Researcher: The target is the ferric uptake regulation protein from Actinomycetota: MIVVAKPLRTTKQRTAILGALESAQDFMTAQQLHDLLRADGESVGLATVYRNMQPLVDAGLVDVIITDSGEAIYRQCTTESHHHHLVCRTCGKTIEFLPPELEGWANKVAEENGFTQIEHTLEIFGLCPDCSASSAAK

The starting minibinder is: GSRVVVIRARLRFRRDGRIYNYRAIVRIIEEGEDVRIIAREYSEDGRVLFEDEESIEGELDRSNVRMIVDIYRRRWLQKYEVLEEEEQ

Folding the sequences together gives this model.
């Protein structure tokens, strides 16, 4: 039995959230993350999950993507260099990739138009093989 | 004194060809420097299908209430696949 102090409230909550994301490996919504935490017996509430997502993204521990519907989906950040994601829009299956030619092309476009200090992002959404097979069967 | 905001919603959805009318209640309770959030969802016959309780730092103000309402509206749309969102 442990008497909990105020600082542990935030740190313990973030540790539980990161642990759940690590085990899941795929992108998920804050609602899905909350469901997973409850299934694992964690007492982290839904509003707490939402309030912790932006700090974890800002700290570089969690990746975020905004889907076409405007919903944010999250995943544990597994690499440190600029990387891109291929994401199944149905089940969230994710493939990380880093196309070497993209950096050169982006820099060239920026230079040709006089832009400096550029940043770019690339996420590709589609259907994974399993979801494509399910969609074709309909 | 301690203030309370109560949000009620009717969750209308279709499952297996039948239309259901579940209900949701979220209570947001002022507790010193925190707000306590108690959320419940009920079946048509009054069984509790979901219950969650937490405290978060902050005051009971319009910004925090809107944030909590938005969070639970998103949950309800996702979990129940509502045919059409209806205000209660």
């Amino acid at each position: 039995m442990i008497v909990v102090a105020k600082p542990l409230r935030t740190t313990k909550q973030r540790t539980a959230i990161l642990g759940a994301l690590e085990s899941a490996q795929d992108f998920m919504t804050a609602q899905q993350l909350h469901d997973l935490l409850r299934a694992d017996g964690e007492s982290v509430g839904l509003a707490t999950v939402y309030r912790n997502m932006q700090p974890l993204v800002d700290a570089g521990l969690v990746d975020v993507i905004i889907t076409d519907s405007g919903e944010a989906i999250y995943r544990q950040c597994t690499t440190e260099s600029h990387h891109h994601h291929l994401v199944c829009r149905t089940c969230g299956k994710t493939i990380e990739f880093l196309p070497p030619e993209l950096e050169g092309w982006a820099n060239k476009v920026a230079e040709e138009n006089g832009f400096t200090q550029i940043e770019h992002t690339l996420e590709i959404f589609g259907l994974c093989p399993d979801c494509s097979a399910s969609s074709a069967a309909k | 004194g301690s203030r309370v905001v109560v949000i009620r919603a009717r969750l209308r959805f279709r499952r297996d060809g039948r239309i259901y009318n579940y209900r949701a209640i979220v209570r947001i309770i002022e507790e010193g420097e925190d707000v306590r959030i108690i959320a419940r969802e009920y079946s048509e016959d009054g069984r509790v299908l979901f219950e969650d309780e937490e405290s978060i730092e902050g005051e009971l103000d319009r910004s925090n209430v809107r944030m909590i309402v938005d969070i639970y509206r998103r949950r309800w749309l996702q979990k129940y696949e509502v045919l059409e969102e209806e205000e209660q």

Modeller: All structures and binding outcomes here are computed predictions, not measurements.

Researcher: What do the binder mutations D34E and F50D do?

Modeller: Computed binding goes down, so the starting design remains the incumbent. D34, on strand 3, only grazes target R9, while F50, on strand 4, rests against target H34 and R38. The candidate has no reliable pose, but losing that aromatic packing is a plausible cost.

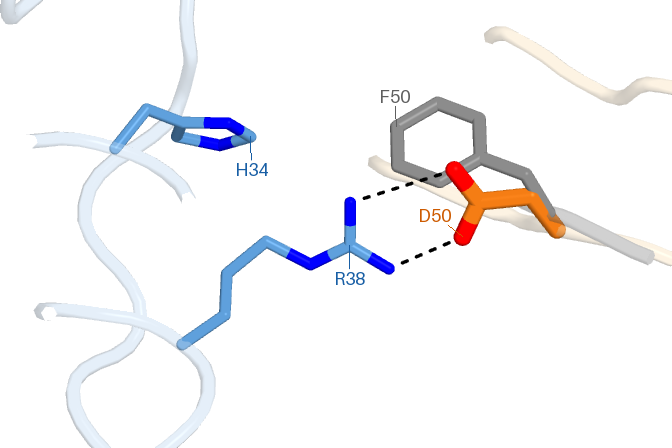
F50D beside target H34 and R38, with the old side chain gray, the new one orange and target residues blue. In every panel, a dashed line is a polar contact in that particular model; the text goes by what most predictions agree on, which may be fewer bonds.

Researcher: What about D52Y with S55D, both on strand 4?

Modeller: This candidate ranks lower. D52 hydrogen-bonds to target H34 and forms a salt bridge with target R38, whereas S55 has no stable contact. The new arrangement is uncertain, though neutral tyrosine cannot replace that charge pairing.

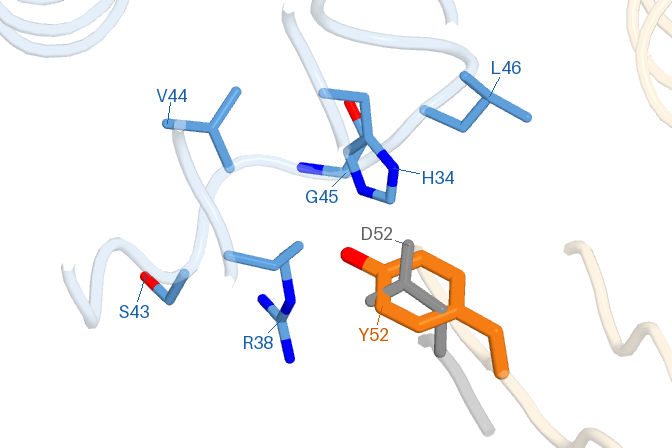
D52Y among target H34, R38, G45 and L46.

Researcher: And D52Q with I71F?

Modeller: The pair is predicted to be strongly deleterious. I71, on helix 1, sits against target L46, A47 and Y50. Without a dependable pose, I can only infer that phenylalanine crowds this patch, that glutamine misses aspartate's charge, or both.

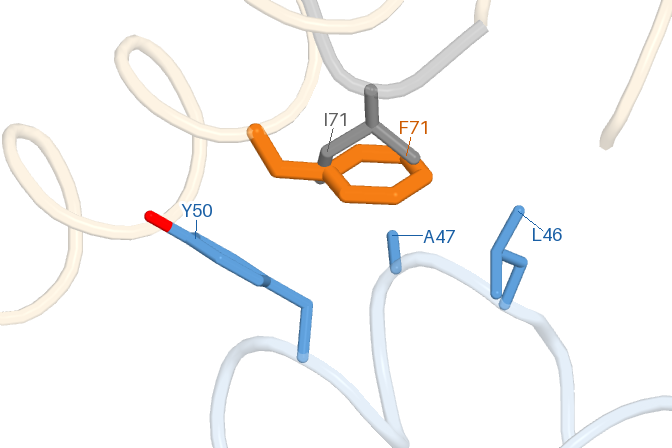
I71F beside target L46, A47 and Y50.

Researcher: How does D52E with E57W fare?

Modeller: Computed binding goes up sharply, making this the incumbent. E52 keeps the bonds to target H34 and R38 and, being one carbon longer, also reaches target G45 and hydrogen-bonds to the target L46 backbone. W57 retains a backbone hydrogen bond to target R51 and adds packing against target K6. These gains seem to outweigh binder E51's lost backbone bond to target R38, though neither mutation can be credited alone.

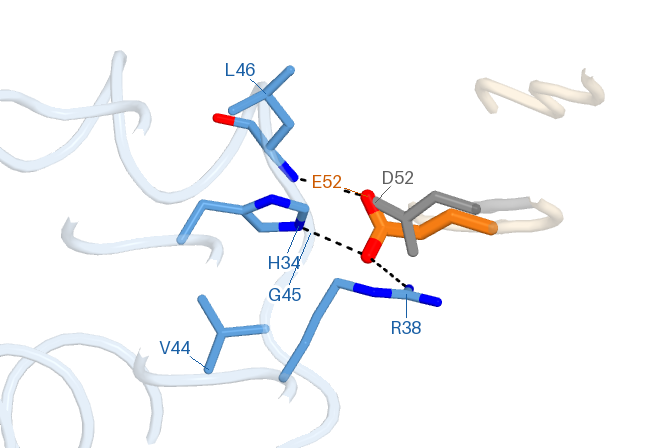
D52E among target H34, R38, G45 and L46.

Researcher: On that background, what about M67Y and R74M in helix 1?

Modeller: They are predicted to be neutral and are not kept. Y67 lies against target R51 as methionine does, adding a hydrogen bond to its backbone. M74 packs against target Y50, which arginine only brushes. The extra contacts bring no evident benefit.

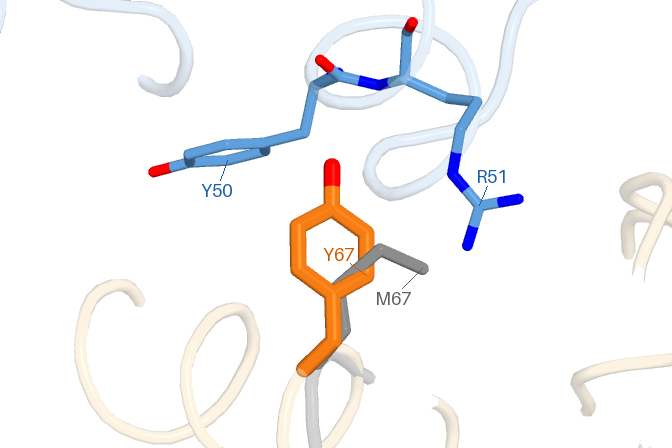
M67Y beside target Y50 and R51.

Researcher: What happens with E54T and S55L?

Modeller: The candidate ranks far lower and has no trustworthy pose. S55 hardly meets target T48, but E54, also on strand 4, hydrogen-bonds to that side chain and to the backbone of target L46, A47 and T48. These residues begin a helix, where exposed amide groups suit a carboxylate. Short, uncharged threonine probably cannot substitute.

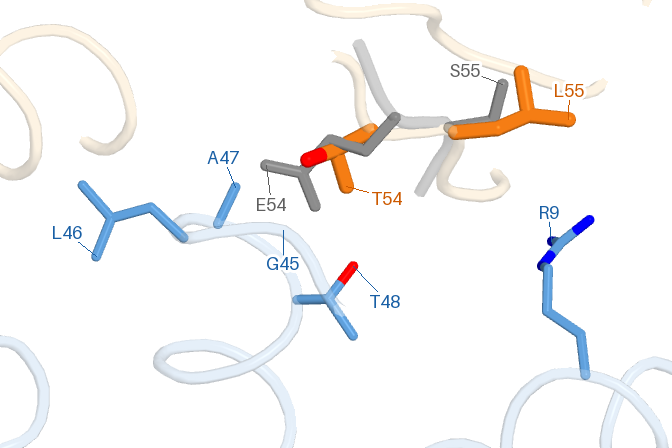
E54T and S55L overlaid on the incumbent's pose, near target R9 and G45 through T48.

Researcher: And F50R with W57R?

Modeller: Computed binding drops steeply, with no clear placement of the binder. The rings that meet target H34, R38 and K6 are gone, and arginines may be repelled by these basic surroundings.

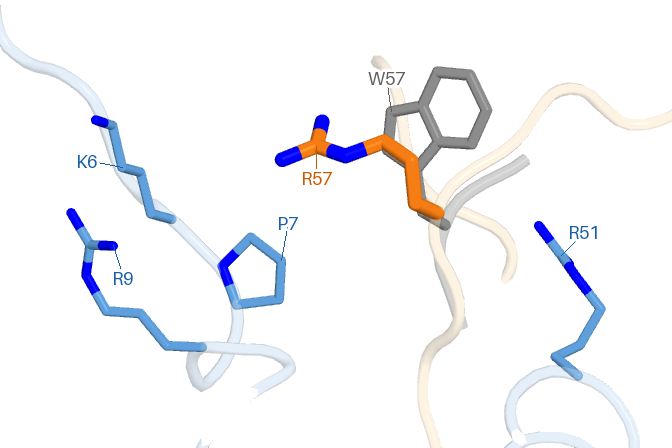
W57R among target K6, P7, R9 and R51.

Researcher: What do E54V and I71W give?

Modeller: A much lower rank. The new contacts are unresolved, but valine cannot make glutamate's hydrogen bonds to the start of the target helix, and tryptophan may be too bulky for target L46, A47 and Y50.

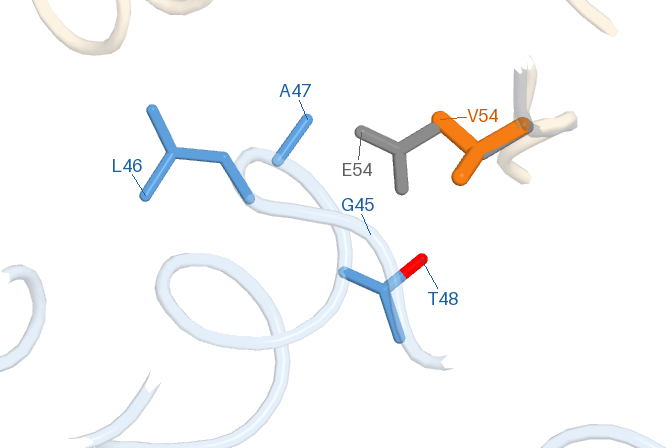
E54V overlaid on the incumbent's pose, beside target G45 through T48.

Researcher: How about E54L with I56D, along strand 4?

Modeller: That is predicted to be highly deleterious, and the binder sits differently. L54 now meets target Q31 and L46. Position 56 leaves target A47, with aspartate hydrogen-bonding to target H34 and its backbone pairing with that of target L46. Apparently these contacts cannot replace the E54 network.

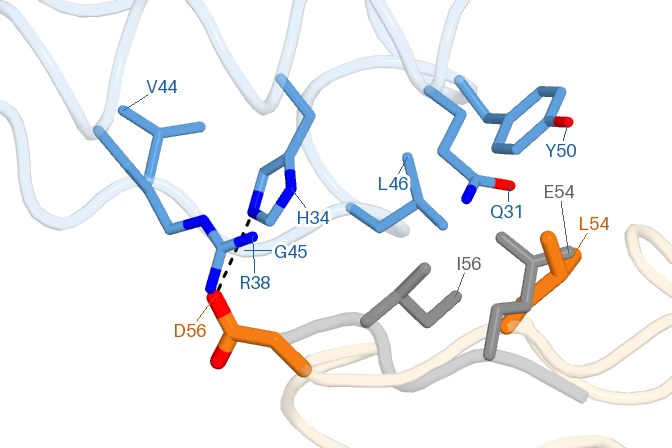
I56D and E54L near target Q31, H34 and L46, with the incumbent overlaid on the candidate's pose.

Researcher: What about F50E and R75Q?

Modeller: Computed binding goes far down. In the incumbent, F50 covers target H34 and R38, and R75, on helix 1, leans on target L46. Either contact could suffer, but the candidate's pose is too uncertain to tell.

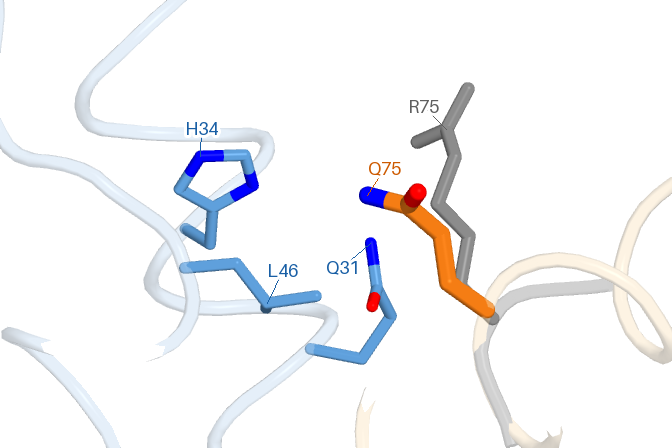
R75Q near target Q31, H34 and L46.

Researcher: And F50L with E51F?

Modeller: It ranks far below the incumbent, without a convincing pose. E51 scarcely reaches target R38. Leucine keeps position 50 hydrophobic, so a flat ring may be what suits target H34 and R38, although E51F could also be responsible.

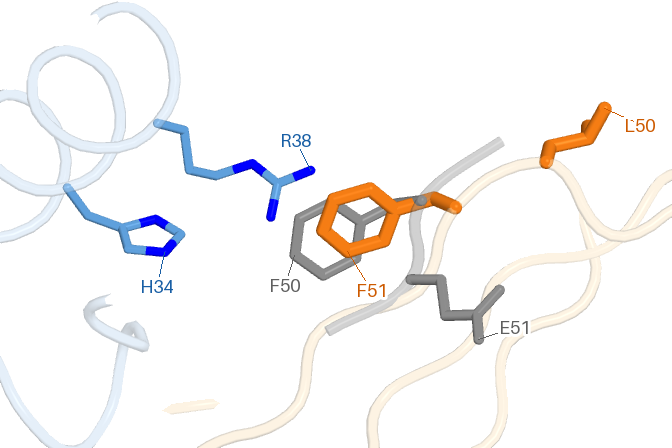
F50L and E51F overlaid on the incumbent's pose, beside target H34 and R38.

Researcher: What comes of F50Y with M67S?

Modeller: Computed binding is about unchanged, and the incumbent stays. Tyrosine keeps the packing with target R38 but not H34, while serine gives up methionine's contact with target R51. This suggests that another aromatic can serve at 50 and that 67 is tolerant.

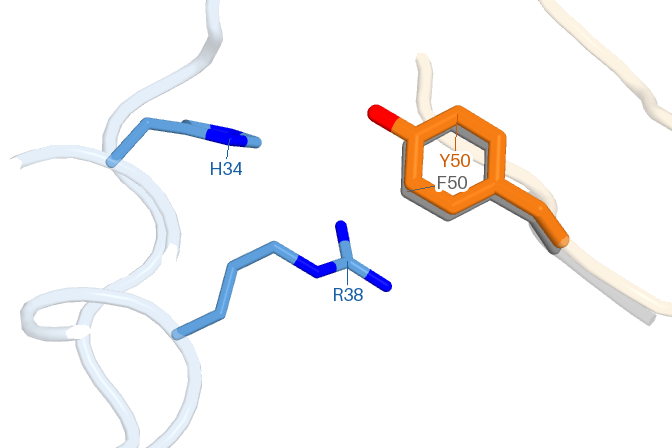
F50Y beside target H34 and R38.

Researcher: How do W57R and I71L compare?

Modeller: They rank lower. R57 keeps the backbone bond to target R51 but loses the packing against target K6. L71 reproduces isoleucine's contacts. Elsewhere, helix 1 gains contacts with target Y50, R51 and E71, while binder D34 loses a salt bridge to target R9. The missing tryptophan may matter, but its effect is not isolated.

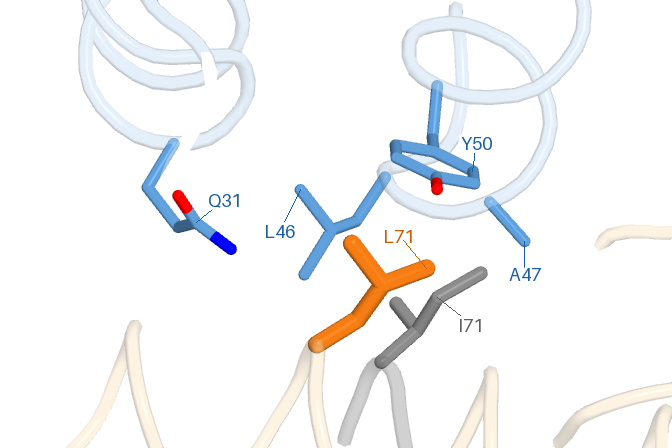
I71L among target Q31, L46, A47 and Y50.

Researcher: And E51R with E54G?

Modeller: The prediction is strongly deleterious, with no settled pose. Glycine has no side chain to bond with target L46 through T48, and the new arginine may put like charge near target R38.

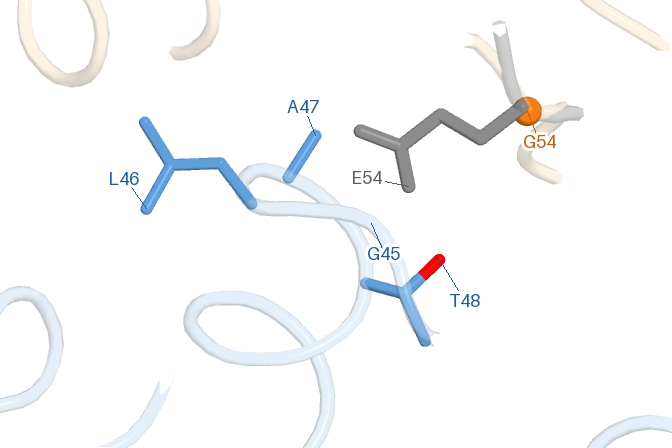
E54G overlaid on the incumbent's pose, beside target G45 through T48.

Researcher: What about L60F in a loop and Q78N on helix 1?

Modeller: Computed binding goes up, and both join the incumbent. Neither residue at 60 touches the target consistently, and the shorter N78 loosens the contact with target Q31. Binder K79 gains a salt bridge to target D35, but the mutated residues' own contacts do not explain the improvement.

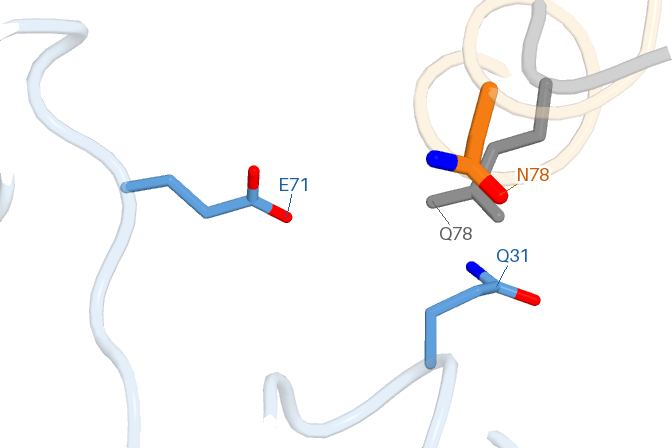
Q78N near target Q31 and E71.

Researcher: What follows from F50E with I56V?

Modeller: A large fall in computed binding. E50 forms a salt bridge with target R38 in place of the ring's packing, and V56 meets target A47 and T48 instead of A47 and R51. Binder N64 gains a hydrogen bond to target R51, but the M67 packing and K79 salt bridge disappear, and binder R75 approaches the like-charged target R38. Charge pairing at 50 seems a poor substitute for a ring.

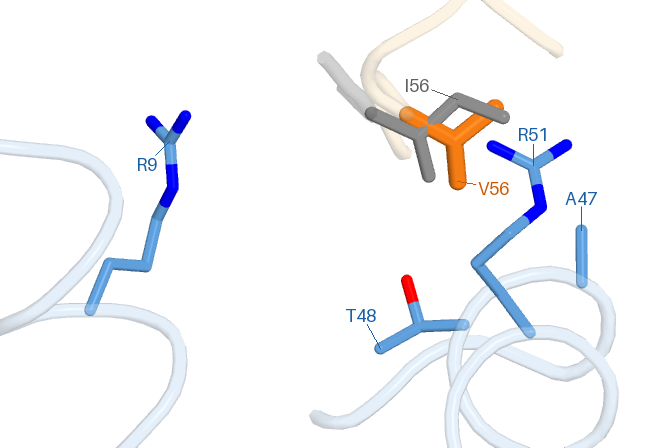
I56V among target R9, A47, T48 and R51.

Researcher: And M67F with I71V?

Modeller: These are predicted to be beneficial and are kept. F67 extends methionine's packing on target R51 to target Y50, while the smaller V71 still meets target L46, A47 and Y50. Binder W57, N64 and N78 gain contacts with target P7, R51 and Q31, respectively. Together, the mutations may seat the helix more snugly.

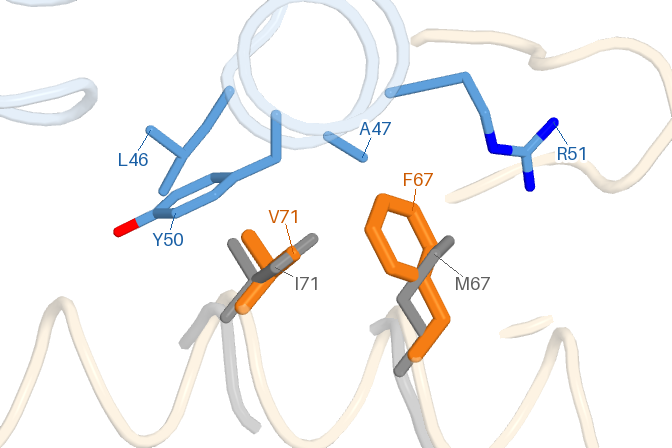
I71V and M67F beside target L46, A47, Y50 and R51.

Researcher: Which design is best overall?

Modeller: The one carrying D52E, E57W, L60F, M67F, I71V and Q78N, which ranks far above the start and has a confidently predicted interface: GSRVVVIRARLRFRRDGRIYNYRAIVRIIEEGEDVRIIAREYSEDGRVLFEEEESIWGEFDRSNVRFIVDVYRRRWLNKYEVLEEEEQ

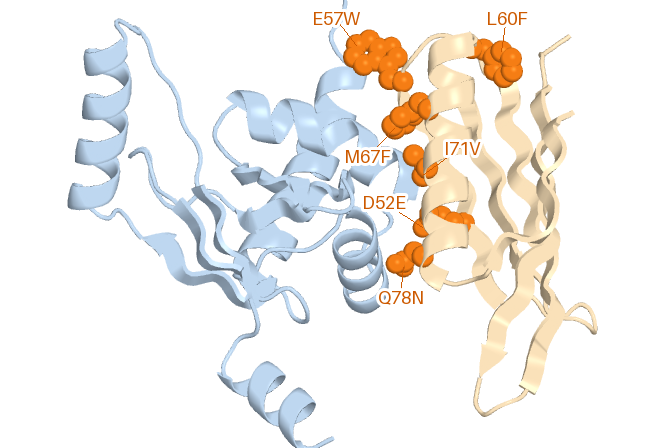
The final complex, with the target pale blue, the binder pale orange and mutated side chains as orange spheres.

Researcher: What does this target want from a binder?

Modeller: The predictions favor two glutamates on strand 4: E54 capping the target helix at L46 through T48, and E52 linking target H34, R38 and the L46 backbone. They also favor an aromatic at 50 against target R38, and tryptophan at 57 against target K6 and P7. On helix 1, a compact branched residue at 71 suits target L46, A47 and Y50, with valine doing best alongside phenylalanine at the more tolerant position 67.

They disfavor replacing E54, removing the charge at 52, losing the ring at 50, arginine at 57 and large aromatics at 71. Because every candidate pairs two mutations, each single-position preference remains an inference.